# Side-chain swaps in a nanobody against a Moraxella DUF11 protein

Target, a DUF11 domain-containing protein from Moraxella: MTVSPPQTPQQGSSAGIWSVVNAFIVQNINGQETLTPINADTTVKSGDTLEYQGLFTNNSPERVRSMEVTLSIADGLVLVGGIHPKFPHATIDGSRFTRSPIRANIGGQVQELPLSDYKALRWTLEDIGIGGTSVVKYRARLK

Starting binder, a 113-residue nanobody (VHH): DVQLVESGGGLVQPGGSLRLSCAASESISGWLTMAWYRQGPGEQRELVAVIILGGLRFYADSVKGRFTISRDNAKNMVYLLMSNLRPEDTAVYYCNRKDKEPWGQGTQVTVSS

Modelled complex:
Amino acid sequence: MTVSPPQTPQQGSSAGIWSVVNAFIVQNINGQETLTPINADTTVKSGDTLEYQGLFTNNSPERVRSMEVTLSIADGLVLVGGIHPKFPHATIDGSRFTRSPIRANIGGQVQELPLSDYKALRWTLEDIGIGGTSVVKYRARLK
Amino acid sequence: DVQLVESGGGLVQPGGSLRLSCAASESISGWLTMAWYRQGPGEQRELVAVIILGGLRFYADSVKGRFTISRDNAKNMVYLLMSNLRPEDTAVYYCNRKDKEPWGQGTQVTVSS
């Protein structure tokens, strides 16, 4: 079985950038966190926590100075954490991206919006050397 | 009760293409996995393609590079685009939430000269 990448935009005409997304079930077994890869035979249930990892490999003959990648959080998932690299930009309305954690003025006080409001995460990946791979991650609960 | 209705099958010559559709009677946006299966004459039902919420797709080795699974959660639809069809692809095709009852009636694909 071959994994296809998600809806991740690529910066510029980066013909040499290879991308893939993998997903894992996150379980706590005997006090130890275990990541089990999701494949065609995997069964998951409502309420399970999943980790999505986007891998971006520079297979071009040149260094990539900067690349913007966006991972959407599908309607059936709720973002719960595990965000890496930290402090990506994020959107709650699907269009306007703001550096996370997103804050709003609620009742005269600035408060962080819950992660459950987030619809997508956007990272700027820098200095990806020839043959180098960068990884972005997040965790979401299946509704 | 969830109902799944497959359509788009037919008779096609080797090398041809078909697009199968699967309509669900309720929202699929919360369904992690949707899959296409097929069953040839006298054979067991086999998994052909899987799409996971968040955009991951898996294919049986026999169809890699020729078939593409997709889903449109807003329309409650799952699709299978089949290209470069071969006689061994002849089967009844079913969509499903990964081997769960109930199954639909399926849609027949016949690849013959």

The site combined target strand residues, including A23, Y52, L77 and L142, with loops around I38 to V44 and A74. At the start, binder L32 in CDR1 lay against target V44 and L142. CDR2 supplied a hydrophobic run of V50, I52, L53, L56 and F58, while K98 in CDR3 hydrogen-bonded to the target backbone at A40 and T42. Numbering is sequential along each chain and follows no antibody scheme.

All structures and outcomes here were computed, and none was tested experimentally. Each trial was built on the best design so far, called the parent sequence.

## 1. L53S

Against the parent sequence, L53S likely lost on predicted binding, and it was dropped. Binder L53 had rested against target A74, G76 and L77, with a backbone hydrogen bond to Y52. The variant could not be placed reliably on the target. Small, polar serine probably could not replace leucine's nonpolar contact.

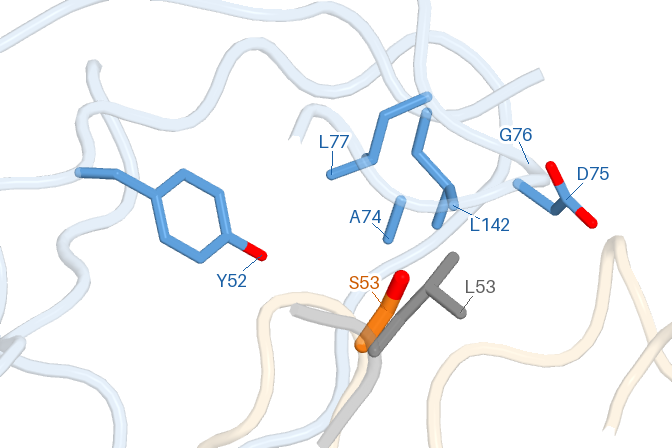
L53S, with the old side chain in gray, the new one in orange, and target Y52, A74, D75, G76, L77 and L142 in blue. The close-ups each come from a single predicted structure, whose polar contacts are dashed; only those that persist from model to model count as bonds in the text.

## 2. L32F

Of the parent sequence and the L32F variant, the better predicted binder was the variant, by a wide margin. Phenylalanine kept leucine's contacts with target V44 and L142 and added I38 and L50 as the pose shifted. The larger ring plausibly filled this hydrophobic patch more completely. L32F was carried forward.

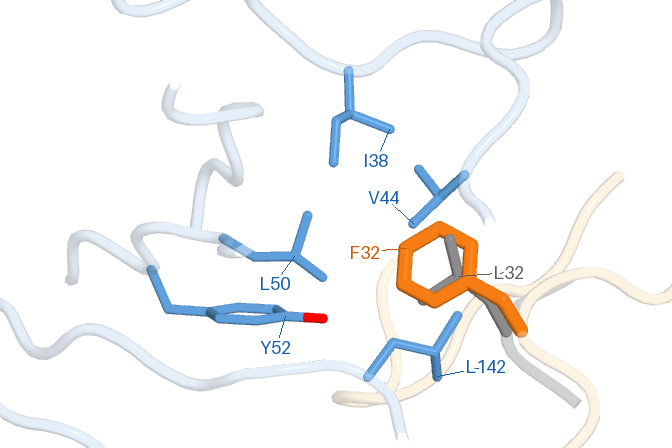
L32F beside target I38, V44, L50, Y52 and L142.

## 3. G54E

The bottom line on G54E was improved predicted binding. Glycine in CDR2 had only grazed target Y52 and A74, and glutamate now sat near target D75, a normally unfavorable pairing of negative charges.

The pose shifted again. Binder F32 traded target L50 for K45, and binder I52 gained target V44. Binder L53 reached target L142 but lost A74 and its hydrogen bond to Y52. The rearrangement may have outweighed the repulsion, though the contacts gave no clear explanation. G54E joined the parent sequence.

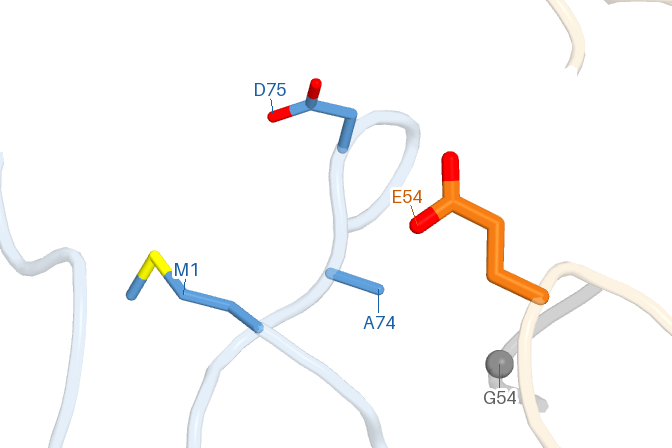
G54E near target M1, A74 and D75, with the old binder laid onto the new pose.

## 4. L53V and L56A

The computed verdict on L53V with L56A was a large loss. In CDR2, L53 had touched target L142, and L56 had covered target A23, I38 and Y52. Shortening both left no dependable pose, probably by removing hydrophobic surface. Their separate costs were unresolved, and neither was kept.

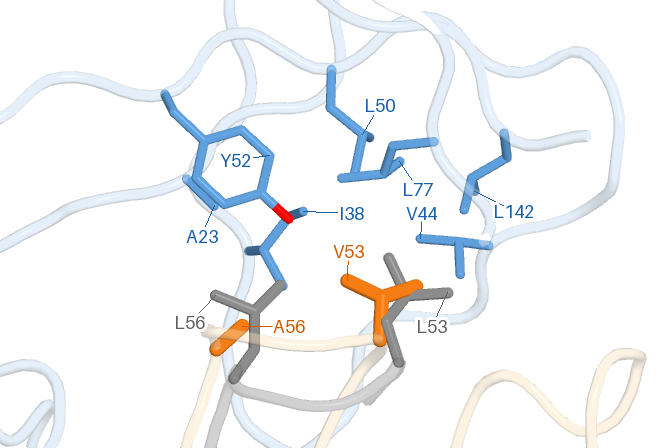
L53V and L56A among target A23, I38, Y52, L77 and L142.

## 5. L53F

Incorporating L53F was predicted to reduce affinity sharply, so the parent sequence stood. Leucine had met target L142, whereas the variant found no convincing placement. Phenylalanine is also hydrophobic, which suggested that size and shape mattered here too.

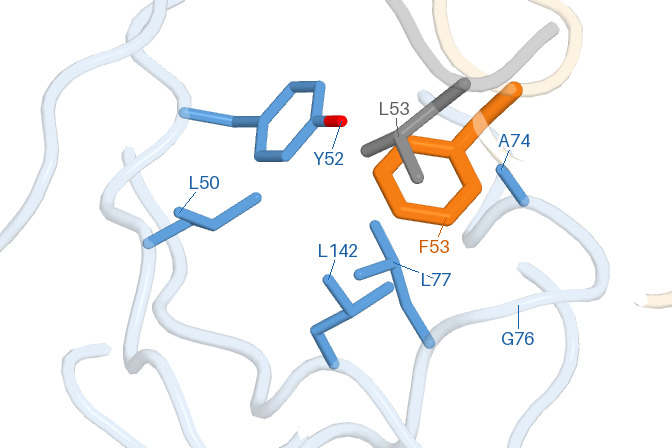
L53F beside target L50, Y52, A74, L77 and L142.

## 6. K98G

The model suggested that K98G left affinity far lower than before. Binder K98 had formed a salt bridge with target D41 and a hydrogen bond to the backbone of A40. Glycine has no side chain for either and may also have loosened CDR3. The variant's pose was uncertain, and lysine stayed.

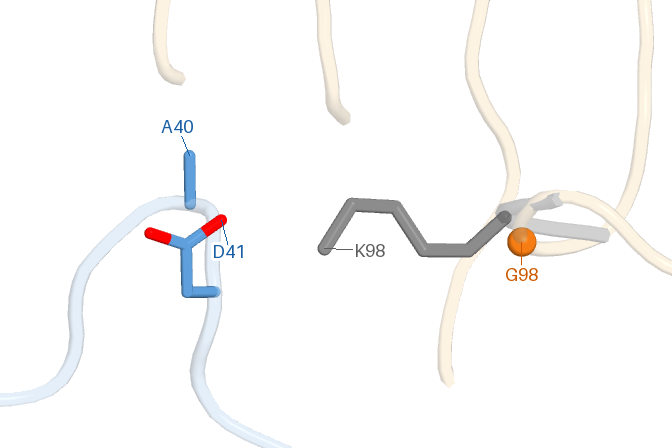
K98G near target A40 and D41, with the variant laid onto the earlier pose.

## 7. F32M and L53M

Against the parent sequence, F32M with L53M likely lost heavily on predicted binding. Binder F32 had contacted target V44, K45 and L142, sharing the last with binder L53. No reliable complex emerged. Flexible methionines may have fitted this surface less snugly, but neither could be blamed alone, and both were discarded.

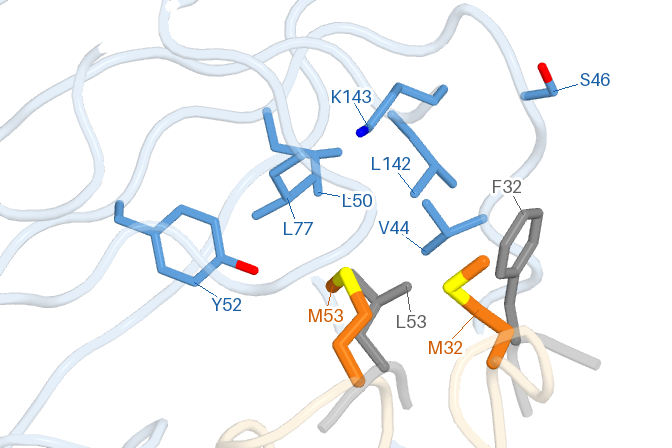
F32M and L53M among target V44, L50, Y52, L77 and L142.

## 8. L53D

Between the parent sequence and the L53D variant, the better modelled binder was by far the parent, which was retained. Leucine's contact with target L142 gave way to an unresolved pose. Aspartate probably fared poorly because burying a charge against nonpolar side chains is costly.

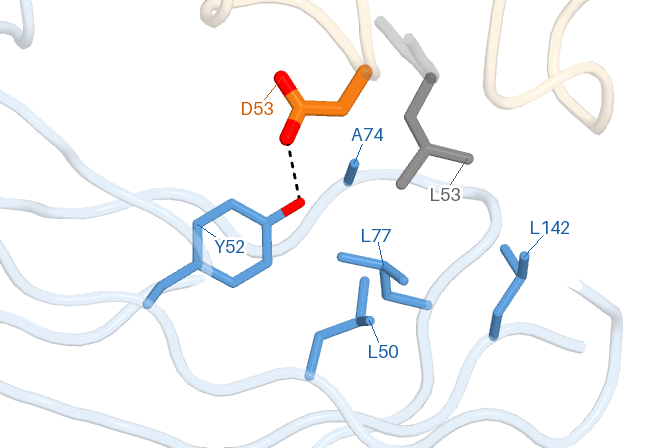
L53D beside target L50, Y52, A74, L77 and L142.

## 9. F32L and F58A

The bottom line on F32L with F58A was much poorer predicted binding. One swap took the ring off target V44, K45 and L142, and the other took the ring off target I38, N39 and A40. No trustworthy pose remained, and the pair was dropped. Trial 2 suggested that reverting to leucine contributed, but its share was not isolated.

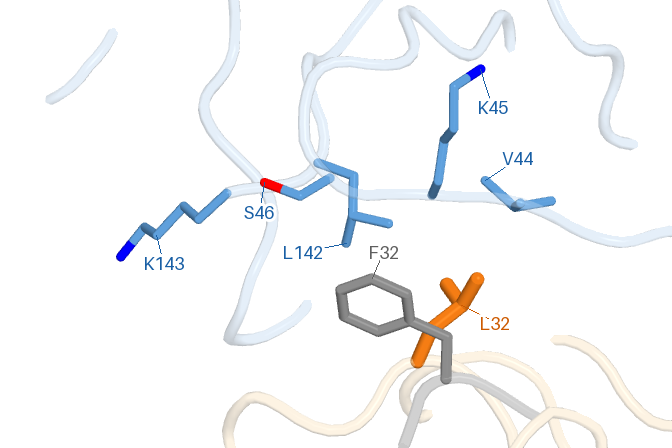
F32L beside target V44, K45, S46, L142 and K143.

## 10. L56S

For L56S, the computed verdict was a large loss. Binder L56 had nestled against target A23, I38 and Y52, and the serine variant could not be positioned with confidence. Serine was probably too short and polar for that nonpolar surface. Leucine was kept.

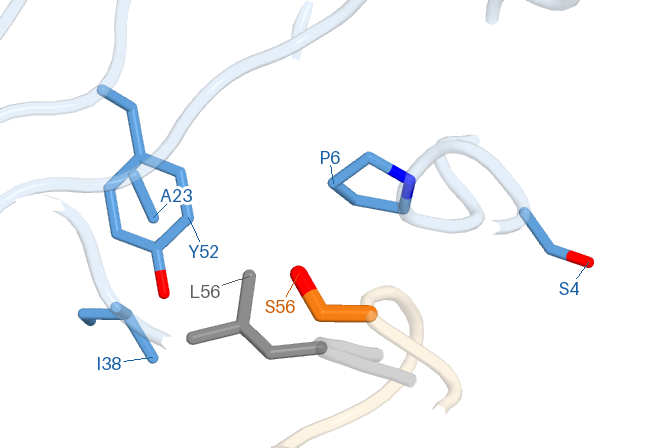
L56S near target S4, P6, A23, I38 and Y52.

## 11. T33K and E54I

Incorporating T33K and E54I was expected to reduce affinity greatly, and neither went forward. T33 in CDR1 had only brushed target T42, while binder E54 had sat near target D75. The variant had no credible pose despite losing that like-charge pairing. The contacts did not explain the result or single out either swap.

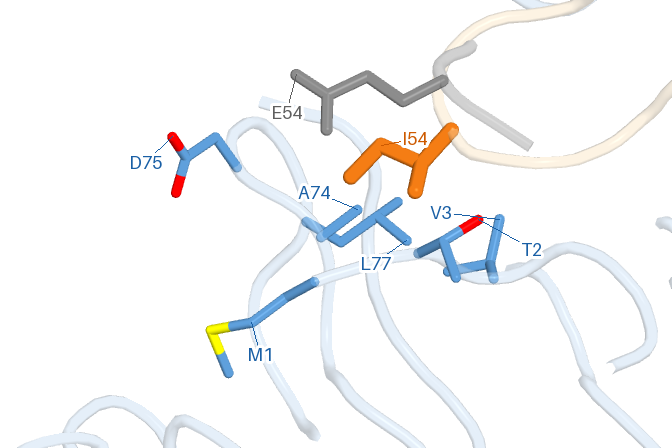
E54I near target A74, D75 and L77, with the variant laid onto the earlier pose.

## 12. F58M

The model put affinity after F58M far below that of the parent sequence, so phenylalanine stayed. Its ring had lain along target I38, N39 and A40, whereas the variant's placement was unclear. A flat, rigid side chain may have suited this loop better than a flexible one.

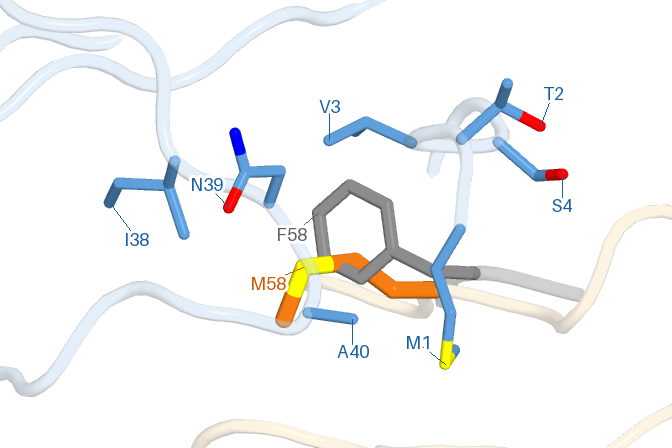
F58M beside target M1, V3, I38, N39 and A40.

## 13. G55N and R57P

Against the parent sequence, G55N with R57P likely won on predicted binding. Neither CDR2 position had held a consistent target contact. N55 now leaned on target Y52 and hydrogen-bonded to it, a pairing that suits an amide and a tyrosine. P57 still made no lasting contact but may have stiffened the binder's backbone. Either swap could have driven the gain, and both were carried forward.

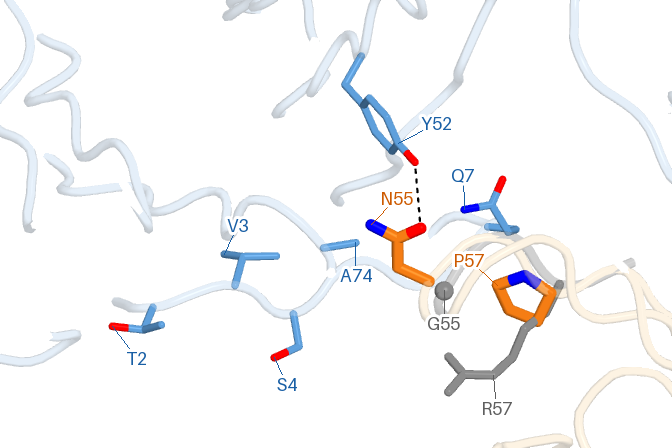
G55N and R57P with target T2, V3, S4, Q7, Y52 and A74.

## 14. I52L and L56D

Of the parent sequence and the variant carrying I52L and L56D, the parent was much the better predicted binder and was kept. Binder I52 had touched target V44, and binder L56 had covered target A23, I38 and Y52. The variant gave no secure pose. A charge on that hydrophobic patch was a plausible cause, although altered branching at binder position 52 could also have mattered.

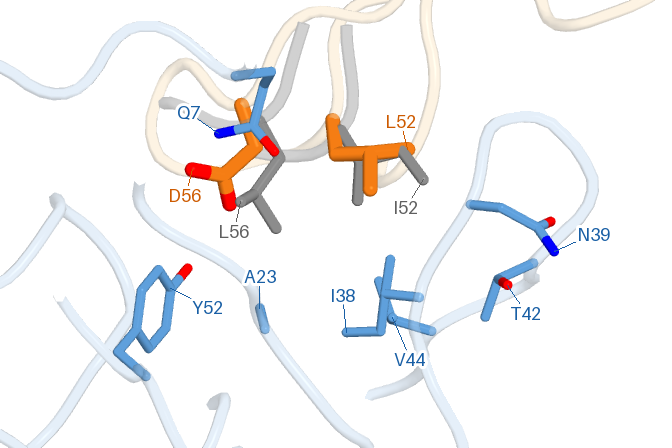
I52L and L56D near target A23, I38, V44 and Y52, with the variant laid onto the earlier pose.

## 15. F58K

The bottom line on F58K was far poorer modelled binding, and it was set aside. Phenylalanine had spanned target I38, N39 and A40, but with lysine no reliable arrangement was found. As with methionine, a flexible chain seemed unable to stand in for the ring.

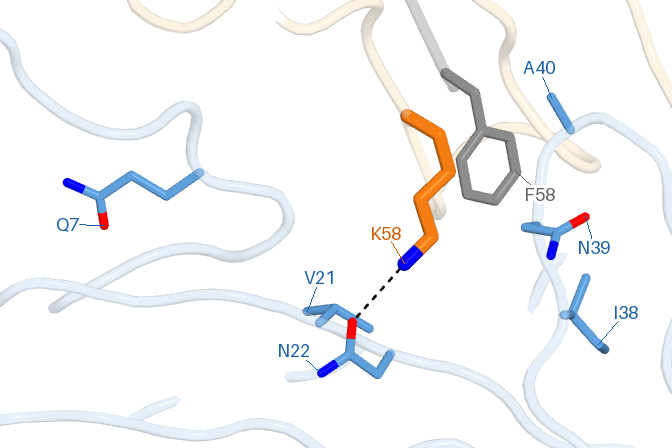
F58K beside target Q7, V21, N22, I38, N39 and A40.

## The resulting design

The best design came from trial 13. It carried L32F, G54E, G55N and R57P, had a confidently modelled interface, and was predicted to bind far better than the start.

Final sequence: DVQLVESGGGLVQPGGSLRLSCAASESISGWFTMAWYRQGPGEQRELVAVIILENLPFYADSVKGRFTISRDNAKNMVYLLMSNLRPEDTAVYYCNRKDKEPWGQGTQVTVSS

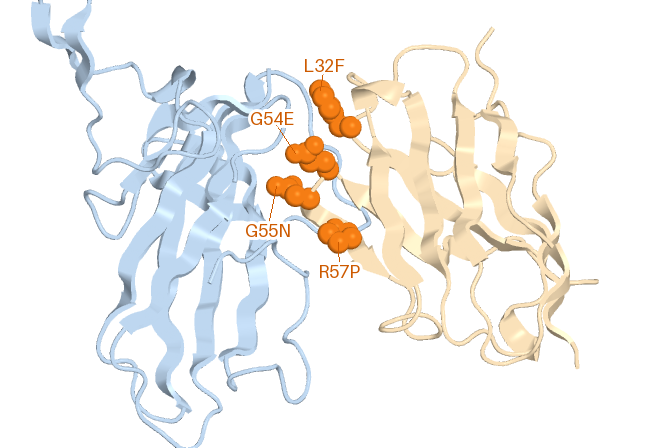
The whole final complex, with the target in pale blue, the binder in pale orange, and side chains that differ from the start as orange spheres.

## What this target wants from a binder

The predictions favored a closely fitted hydrophobic core. They preferred phenylalanine at binder position 32, against target V44, K45 and L142, and at 58, along target I38 to A40. They preferred leucine at binder position 53, against target L77 and L142, and at 56, against target A23, I38 and Y52. Binder V50 and I52 added contacts with target A40 and V44, respectively, but neither was tested alone.

Among polar contacts, the predictions favored binder K98 paired with target D41. Binder N55, bonded to target Y52, was favored together with P57. Binder E54 was preferred to glycine despite its charge, and in the final model it touched target A74 and D75 and hydrogen-bonded to the D75 backbone.

The predictions argued against serine, aspartate or a bulky ring at binder position 53, serine at 56, flexible chains at 58, and removing the side chain at 98. Hydrophobicity alone did not appear sufficient, since even nonpolar replacements at 53 and 58 brought large predicted losses.